User: Which surface does this minibinder cover on its target, the gamma-glutamylcyclotransferase AIG2-like domain-containing protein from Synechocystis?

Target: MTVKVFVYGTLMPGECNHQAYCPSQIEPPARGYVLGQIYHLQHFGYPAMAIGQDRVWGYCLTFPPNFFLDQLDSLEDYQAERDPEENVYERCWATVFDPQGGEMAGAWLYRMDPRKIERYGGIYLPTGCWSGCQEFPH

Starting binder: HRLADAVLRFLRELGKEPAFTRSQQRRAVSATLDYGDDPGASLDDFIEAMRGILSPAQFARFMEVVRAN

Computed backbone of the complex, before any changes:
Amino acid sequence: MTVKVFVYGTLMPGECNHQAYCPSQIEPPARGYVLGQIYHLQHFGYPAMAIGQDRVWGYCLTFPPNFFLDQLDSLEDYQAERDPEENVYERCWATVFDPQGGEMAGAWLYRMDPRKIERYGGIYLPTGCWSGCQEFPH
Amino acid sequence: HRLADAVLRFLRELGKEPAFTRSQQRRAVSATLDYGDDPGASLDDFIEAMRGILSPAQFARFMEVVRAN
Repeated sequence: MTVKVFVYGTLMPGECNHQAYCPSQIEPPARGYVLGQIYHLQHFGYPAMAIGQDRVWGYCLTFPPNFFLDQLDSLEDYQAERDPEENVYERCWATVFDPQGGEMAGAWLYRMDPRKIERYGGIYLPTGCWSGCQEFPH
Repeated sequence: HRLADAVLRFLRELGKEPAFTRSQQRRAVSATLDYGDDPGASLDDFIEAMRGILSPAQFARFMEVVRAN
């Protein structure tokens, strides 16, 4: 089974962490969305997604069956056995939709508790899109 | 809260450096928010919390921010 990861922030193609963390992809990144709500975290300078019903745009990345999520988990400061309050993000499974709204795949993604988002200065992004070169309100 | 705001800015700049981990950043930001939100919080306790989170080099830079504010 291939390993699919949906990315909506610094791991996206053209963003600062893509080349370092995603070189072992076996298919081109596929543009799509998941259901949620995306924010820019003012105190951190990168995004987080919460549960919600917006279209959160990003890419579905495809890795070989032997791909281990450990490196991505380390970047996102996620540990499965740790008290969830100690994690920055939580790794979750979600349906990825193609741009026309059809179900494309299931994938792993990293989501954040809305209370943490608020505490970390989350600025709601109504477009559902984050970019590292985007200007955010002060 | 002048110092807390200055430290949050410092931590954001530090977050651009690979040596500053997301785990360090989460803990440092949380400690700084706790300090800024509590009028009775001890500066010395805050400094010791940051000493426990930051590397020696990072802590030295943090203390420069503290002394400037």

Model: It covers an aromatic stretch at target His43, Phe44 and Tyr46, an acidic patch at Glu76 and Asp77, and positively charged Arg119. The binder's second helix supplies most of the contacts. The structures are models, so every effect on binding should be read as a prediction.

User: The first step puts valine in place of binder Arg22 and leucine in place of Gln25. What happens?

Model: The calculation disfavors the pair. In the second helix, Arg22 lies against target Tyr46 and Leu75 and forms a salt bridge with Glu76, while binder Gln25 rests on target Phe44. The variant cannot be placed reliably, so its contacts are unknown.

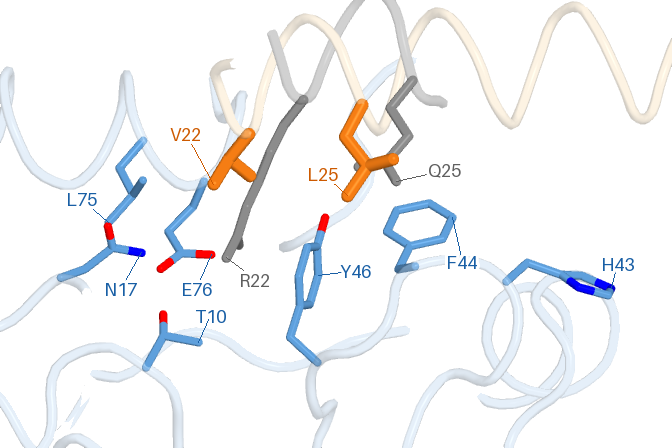
Valine in place of Arg22 and leucine in place of Gln25 (old side chains gray, new orange), with target Phe44, Tyr46 and Glu76 in blue. In every panel, a dashed line is a polar contact in that particular model; the text counts only contacts that most of the models share.

User: What about tyrosine in place of binder Arg12?

Model: The calculation is about neutral, so the parent sequence stays. From the first helix, arginine only grazes target Gln42, His43 and Gly45. Tyrosine settles against Phe44 and Gly45, but that closer contact brings no evident benefit.

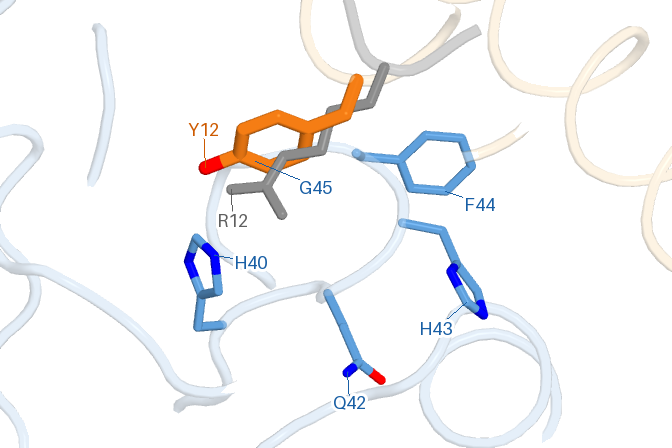
Tyrosine in place of Arg12, with target His43, Phe44 and Gly45.

User: And lysine in place of Arg12?

Model: It is neither favored nor disfavored. Lysine keeps the positive charge and, much like arginine, merely brushes target Gln42 and His43.

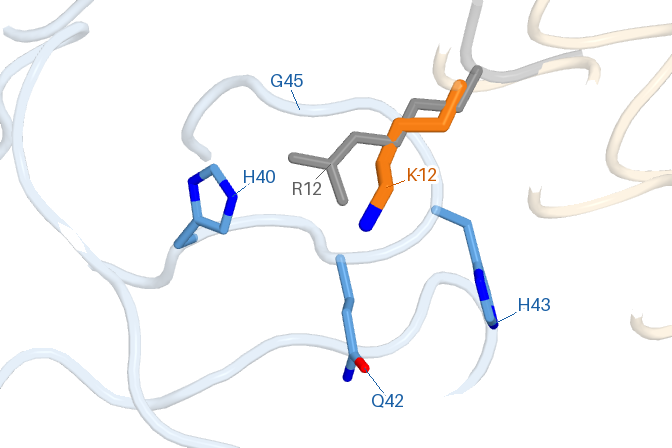
Lysine in place of Arg12, with target Gln42 and His43.

User: How about valine in place of binder Arg12, with lysine in place of Met63?

Model: This step is favored by the calculation, and both changes enter the parent sequence. Valine nestles against target His43 and Phe44, and binder Leu33 gains contact with target Tyr120. Position 63, in the binder's fourth helix, has no lasting target contact before or after. A compact nonpolar group plausibly suits those rings better than arginine, though neither change is tested alone.

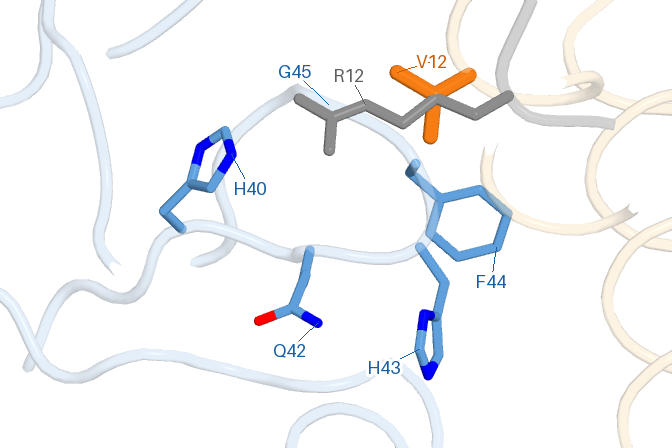
Valine in place of Arg12, with target His43 and Phe44.

User: What follows from isoleucine in place of binder Arg22 and tryptophan in place of Asp34?

Model: The combination is strongly disfavored. In the parent sequence, Arg22 pairs with target Glu76, and Asp34 with target Arg119. No dependable pose emerges for the variant, but uncharged replacements cannot form those salt bridges, which may explain the result.

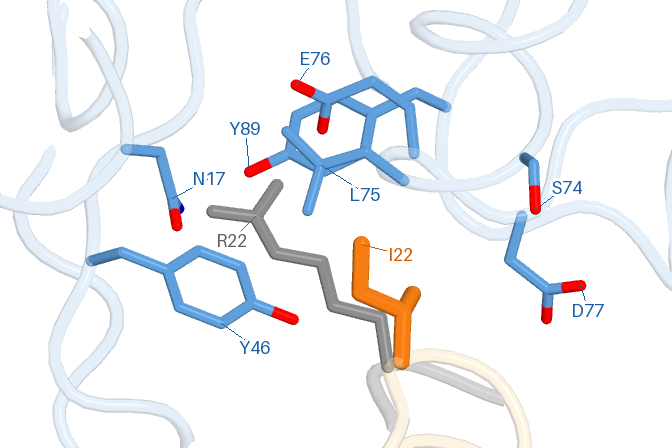
Isoleucine in place of Arg22, overlaid on the parent's pose, with target Tyr46, Leu75 and Glu76.

User: And methionine in place of binder Val29?

Model: The calculation strongly disfavors it. Val29, in the second helix, sits among the rings of target His43, Phe44 and Tyr120. The longer methionine may not fit there, although the variant's placement is too uncertain to tell.

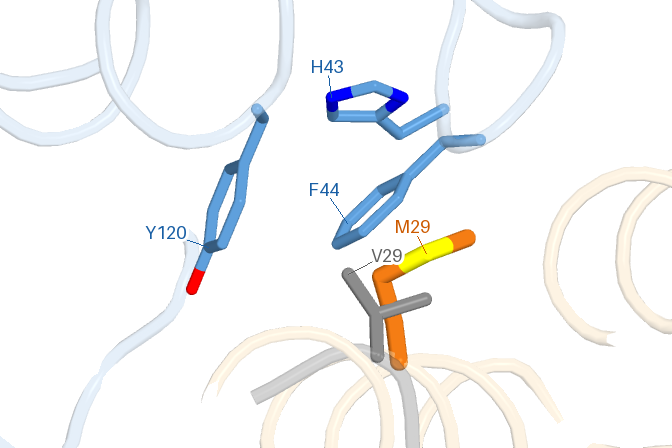
Methionine in place of Val29, with target His43, Phe44 and Tyr120.

User: What does glutamate in place of binder Gln25 do?

Model: It is heavily disfavored. Glutamine lies against target Phe44 and hydrogen-bonds to its backbone. Glutamate keeps the packing but bonds to target Tyr46 instead, while binder Arg22 trades its hydrogen bond with target Thr10 for one with the Leu75 backbone. Glutamine's amide can donate a hydrogen bond and a carboxylate cannot, which probably matters here.

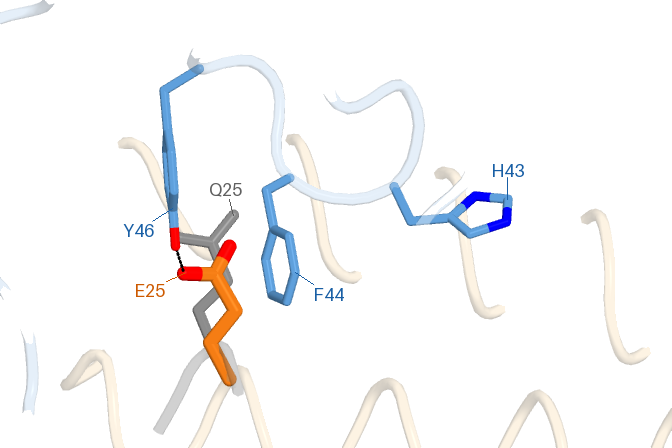
Glutamate in place of Gln25, with target Phe44 and Tyr46.

User: How about aspartate in place of binder Ser30?

Model: The calculation favors this change, and it joins the parent sequence. From the second helix, serine hardly reaches target Arg119 and Tyr120. Aspartate makes a salt bridge and a backbone hydrogen bond with Arg119, and both touches and hydrogen-bonds to Tyr120. Its negative charge seems well matched to these partners.

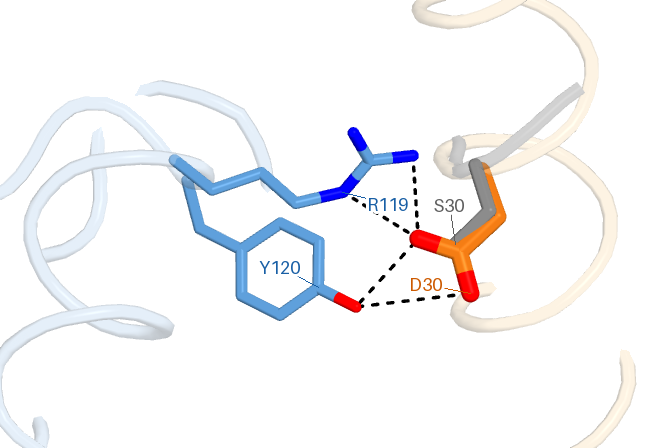
Aspartate in place of Ser30, with target Arg119 and Tyr120.

User: And lysine in place of binder Ser23?

Model: The calculation shows no real preference, so serine stays. This second-helix serine skims target Asp77, whereas lysine lies against it. Despite their opposite charges, no salt bridge appears.

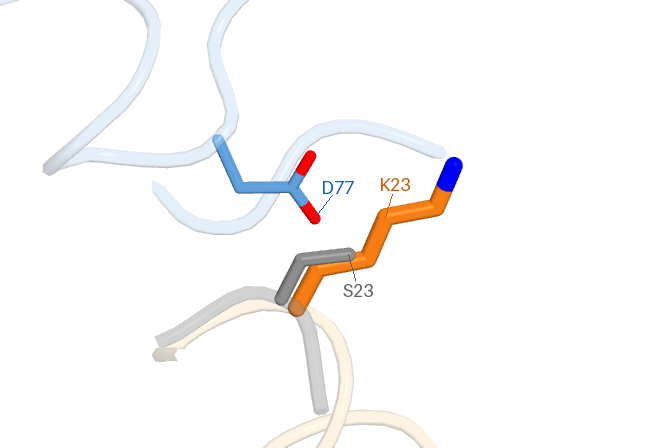
Lysine in place of Ser23, with target Asp77.

User: What about isoleucine in place of binder Val29, plus asparagine in place of Asp30?

Model: Together they are strongly disfavored. Isoleucine keeps valine's partners, and asparagine still bonds to target Tyr120, but position 30's links to target Arg119 vanish. Binder Val12 also loses touch with target Phe44. The missing charge is a likely cause, though isoleucine's extra bulk could contribute.

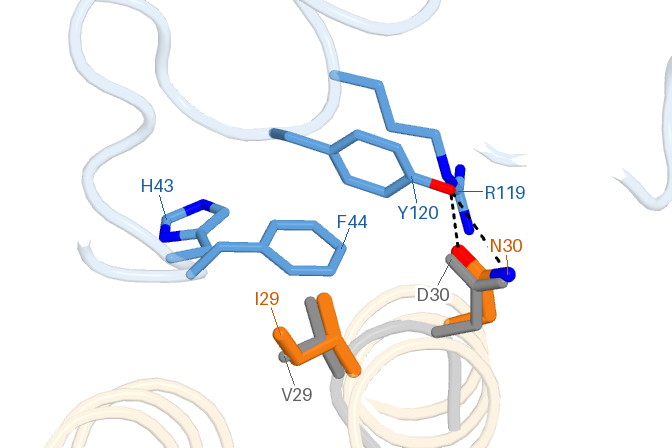
Isoleucine in place of Val29 and asparagine in place of Asp30, with target Phe44, Arg119 and Tyr120.

User: Suppose the binder has glutamate in place of Arg22 and lysine in place of Arg26?

Model: That step is disfavored by the calculation. Glutamate stays against target Tyr46 and Leu75 and bonds to Asn17, but lacks arginine's links to Thr10 and Glu76. One helical turn along, lysine touches more of the target and bonds to the Leu75 and Glu76 backbones, yet loses the salt bridge to Asp77. The lost charge pairs may outweigh the added contacts.

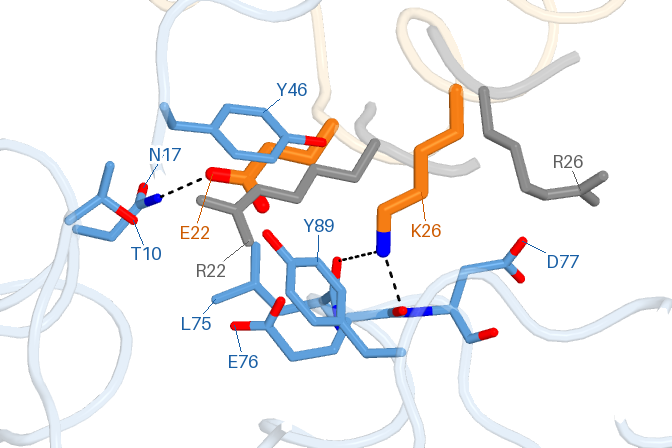
Glutamate in place of Arg22 and lysine in place of Arg26, with target Asn17, Glu76 and Asp77.

User: How does leucine in place of binder Asp30 fare?

Model: It is disfavored by a wide margin. Leucine touches target Tyr120 but makes none of aspartate's polar bonds, and binder Val29 loses its contact with that ring. A new salt bridge from binder Asp37 to target Arg119 apparently fails to compensate.

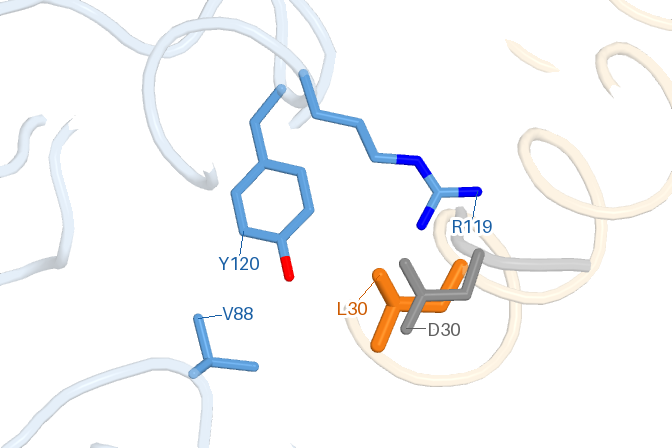
Leucine in place of Asp30, with target Arg119 and Tyr120.

User: And leucine in place of binder Gln25, with tryptophan in place of Val29?

Model: The calculation heavily disfavors this pair. With no trustworthy pose, the reasons are inferred: leucine's side chain cannot reproduce glutamine's bond to the target Phe44 backbone, and tryptophan may crowd the rings around valine's site.

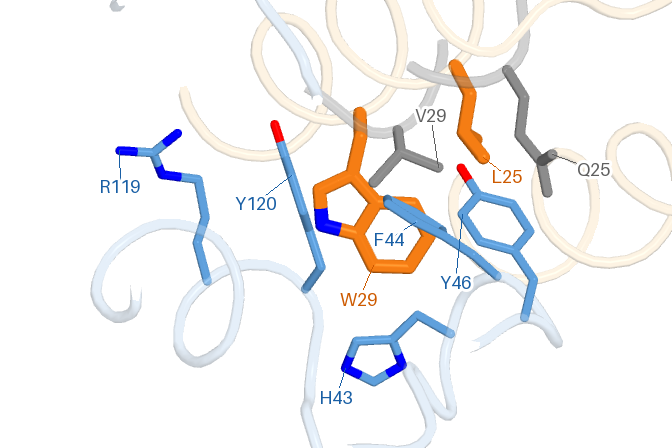
Leucine in place of Gln25 and tryptophan in place of Val29, with target His43, Phe44 and Tyr120.

User: What about phenylalanine in place of binder Asp30?

Model: This change is strongly disfavored. The ring meets target Tyr120, but aspartate's salt bridge and hydrogen bonds are gone. Binder Val29 and Leu33 both lose target Tyr120, and Leu33 also loses target Arg119, suggesting that the disturbance spreads along the helix.

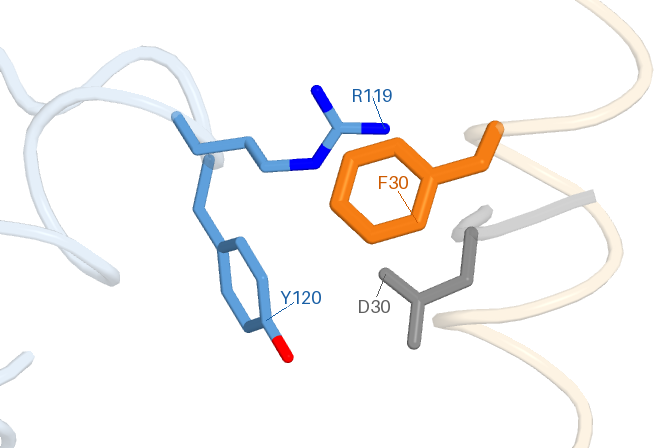
Phenylalanine in place of Asp30, with target Arg119 and Tyr120.

User: What happens with lysine in place of binder Val12 and asparagine in place of Asp37?

Model: The calculation disfavors them. Lysine touches target Phe44 and Gly45 but gives up valine's contact with His43. Binder position 37, in the second helix, has no persistent target contact either way. That points toward position 12 without isolating it.

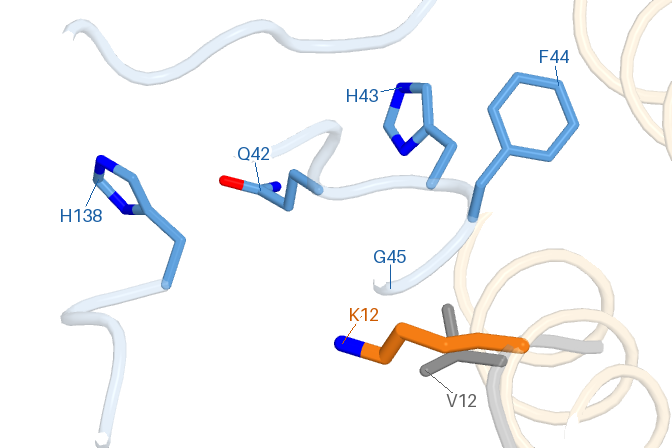
Lysine in place of Val12, with target His43, Phe44 and Gly45.

User: And leucine in place of binder Arg22?

Model: Leucine is disfavored by the calculation. It rests against target Tyr46 and Glu76, without arginine's salt bridge to Glu76 or hydrogen bond to Thr10. Nonpolar contact alone seems a poor substitute here.

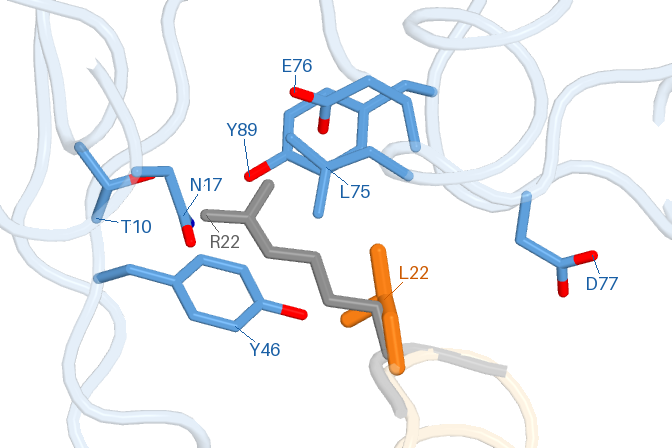
Leucine in place of Arg22, with target Thr10, Tyr46 and Glu76.

User: Which design ranks highest overall?

Model: The one with valine in place of Arg12, aspartate in place of Ser30 and lysine in place of Met63. The calculation strongly favors it over the start.

Final binder: HRLADAVLRFLVELGKEPAFTRSQQRRAVDATLDYGDDPGASLDDFIEAMRGILSPAQFARFKEVVRAN

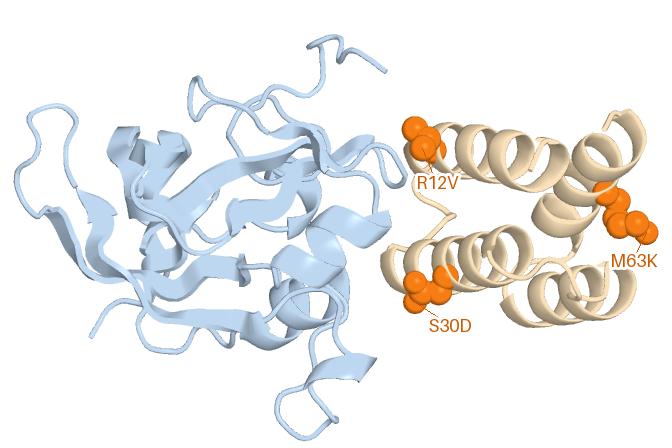
The whole final complex, target pale blue and binder pale orange, with binder Val12, Asp30 and Lys63 as orange spheres.

User: What does this target want from a binder?

Model: The predictions favor a helix with complementary charges on either side of a compact nonpolar center. On one side, binder Arg22 and Arg26 pair with target Glu76 and Asp77. On the other, binder Asp30 and Asp34 engage target Arg119. Binder Val29 and Leu33, helped by Leu8 and Val12 from the first helix, cover the target's His43, Phe44 and Tyr120 rings, while binder Gln25 offers an amide to the target Phe44 backbone.

On the binder, the predictions argue against giving up arginine at 22, making 25 acidic or removing the negative charge at 30. They also discourage enlarging Val29, although only methionine is tested there on its own.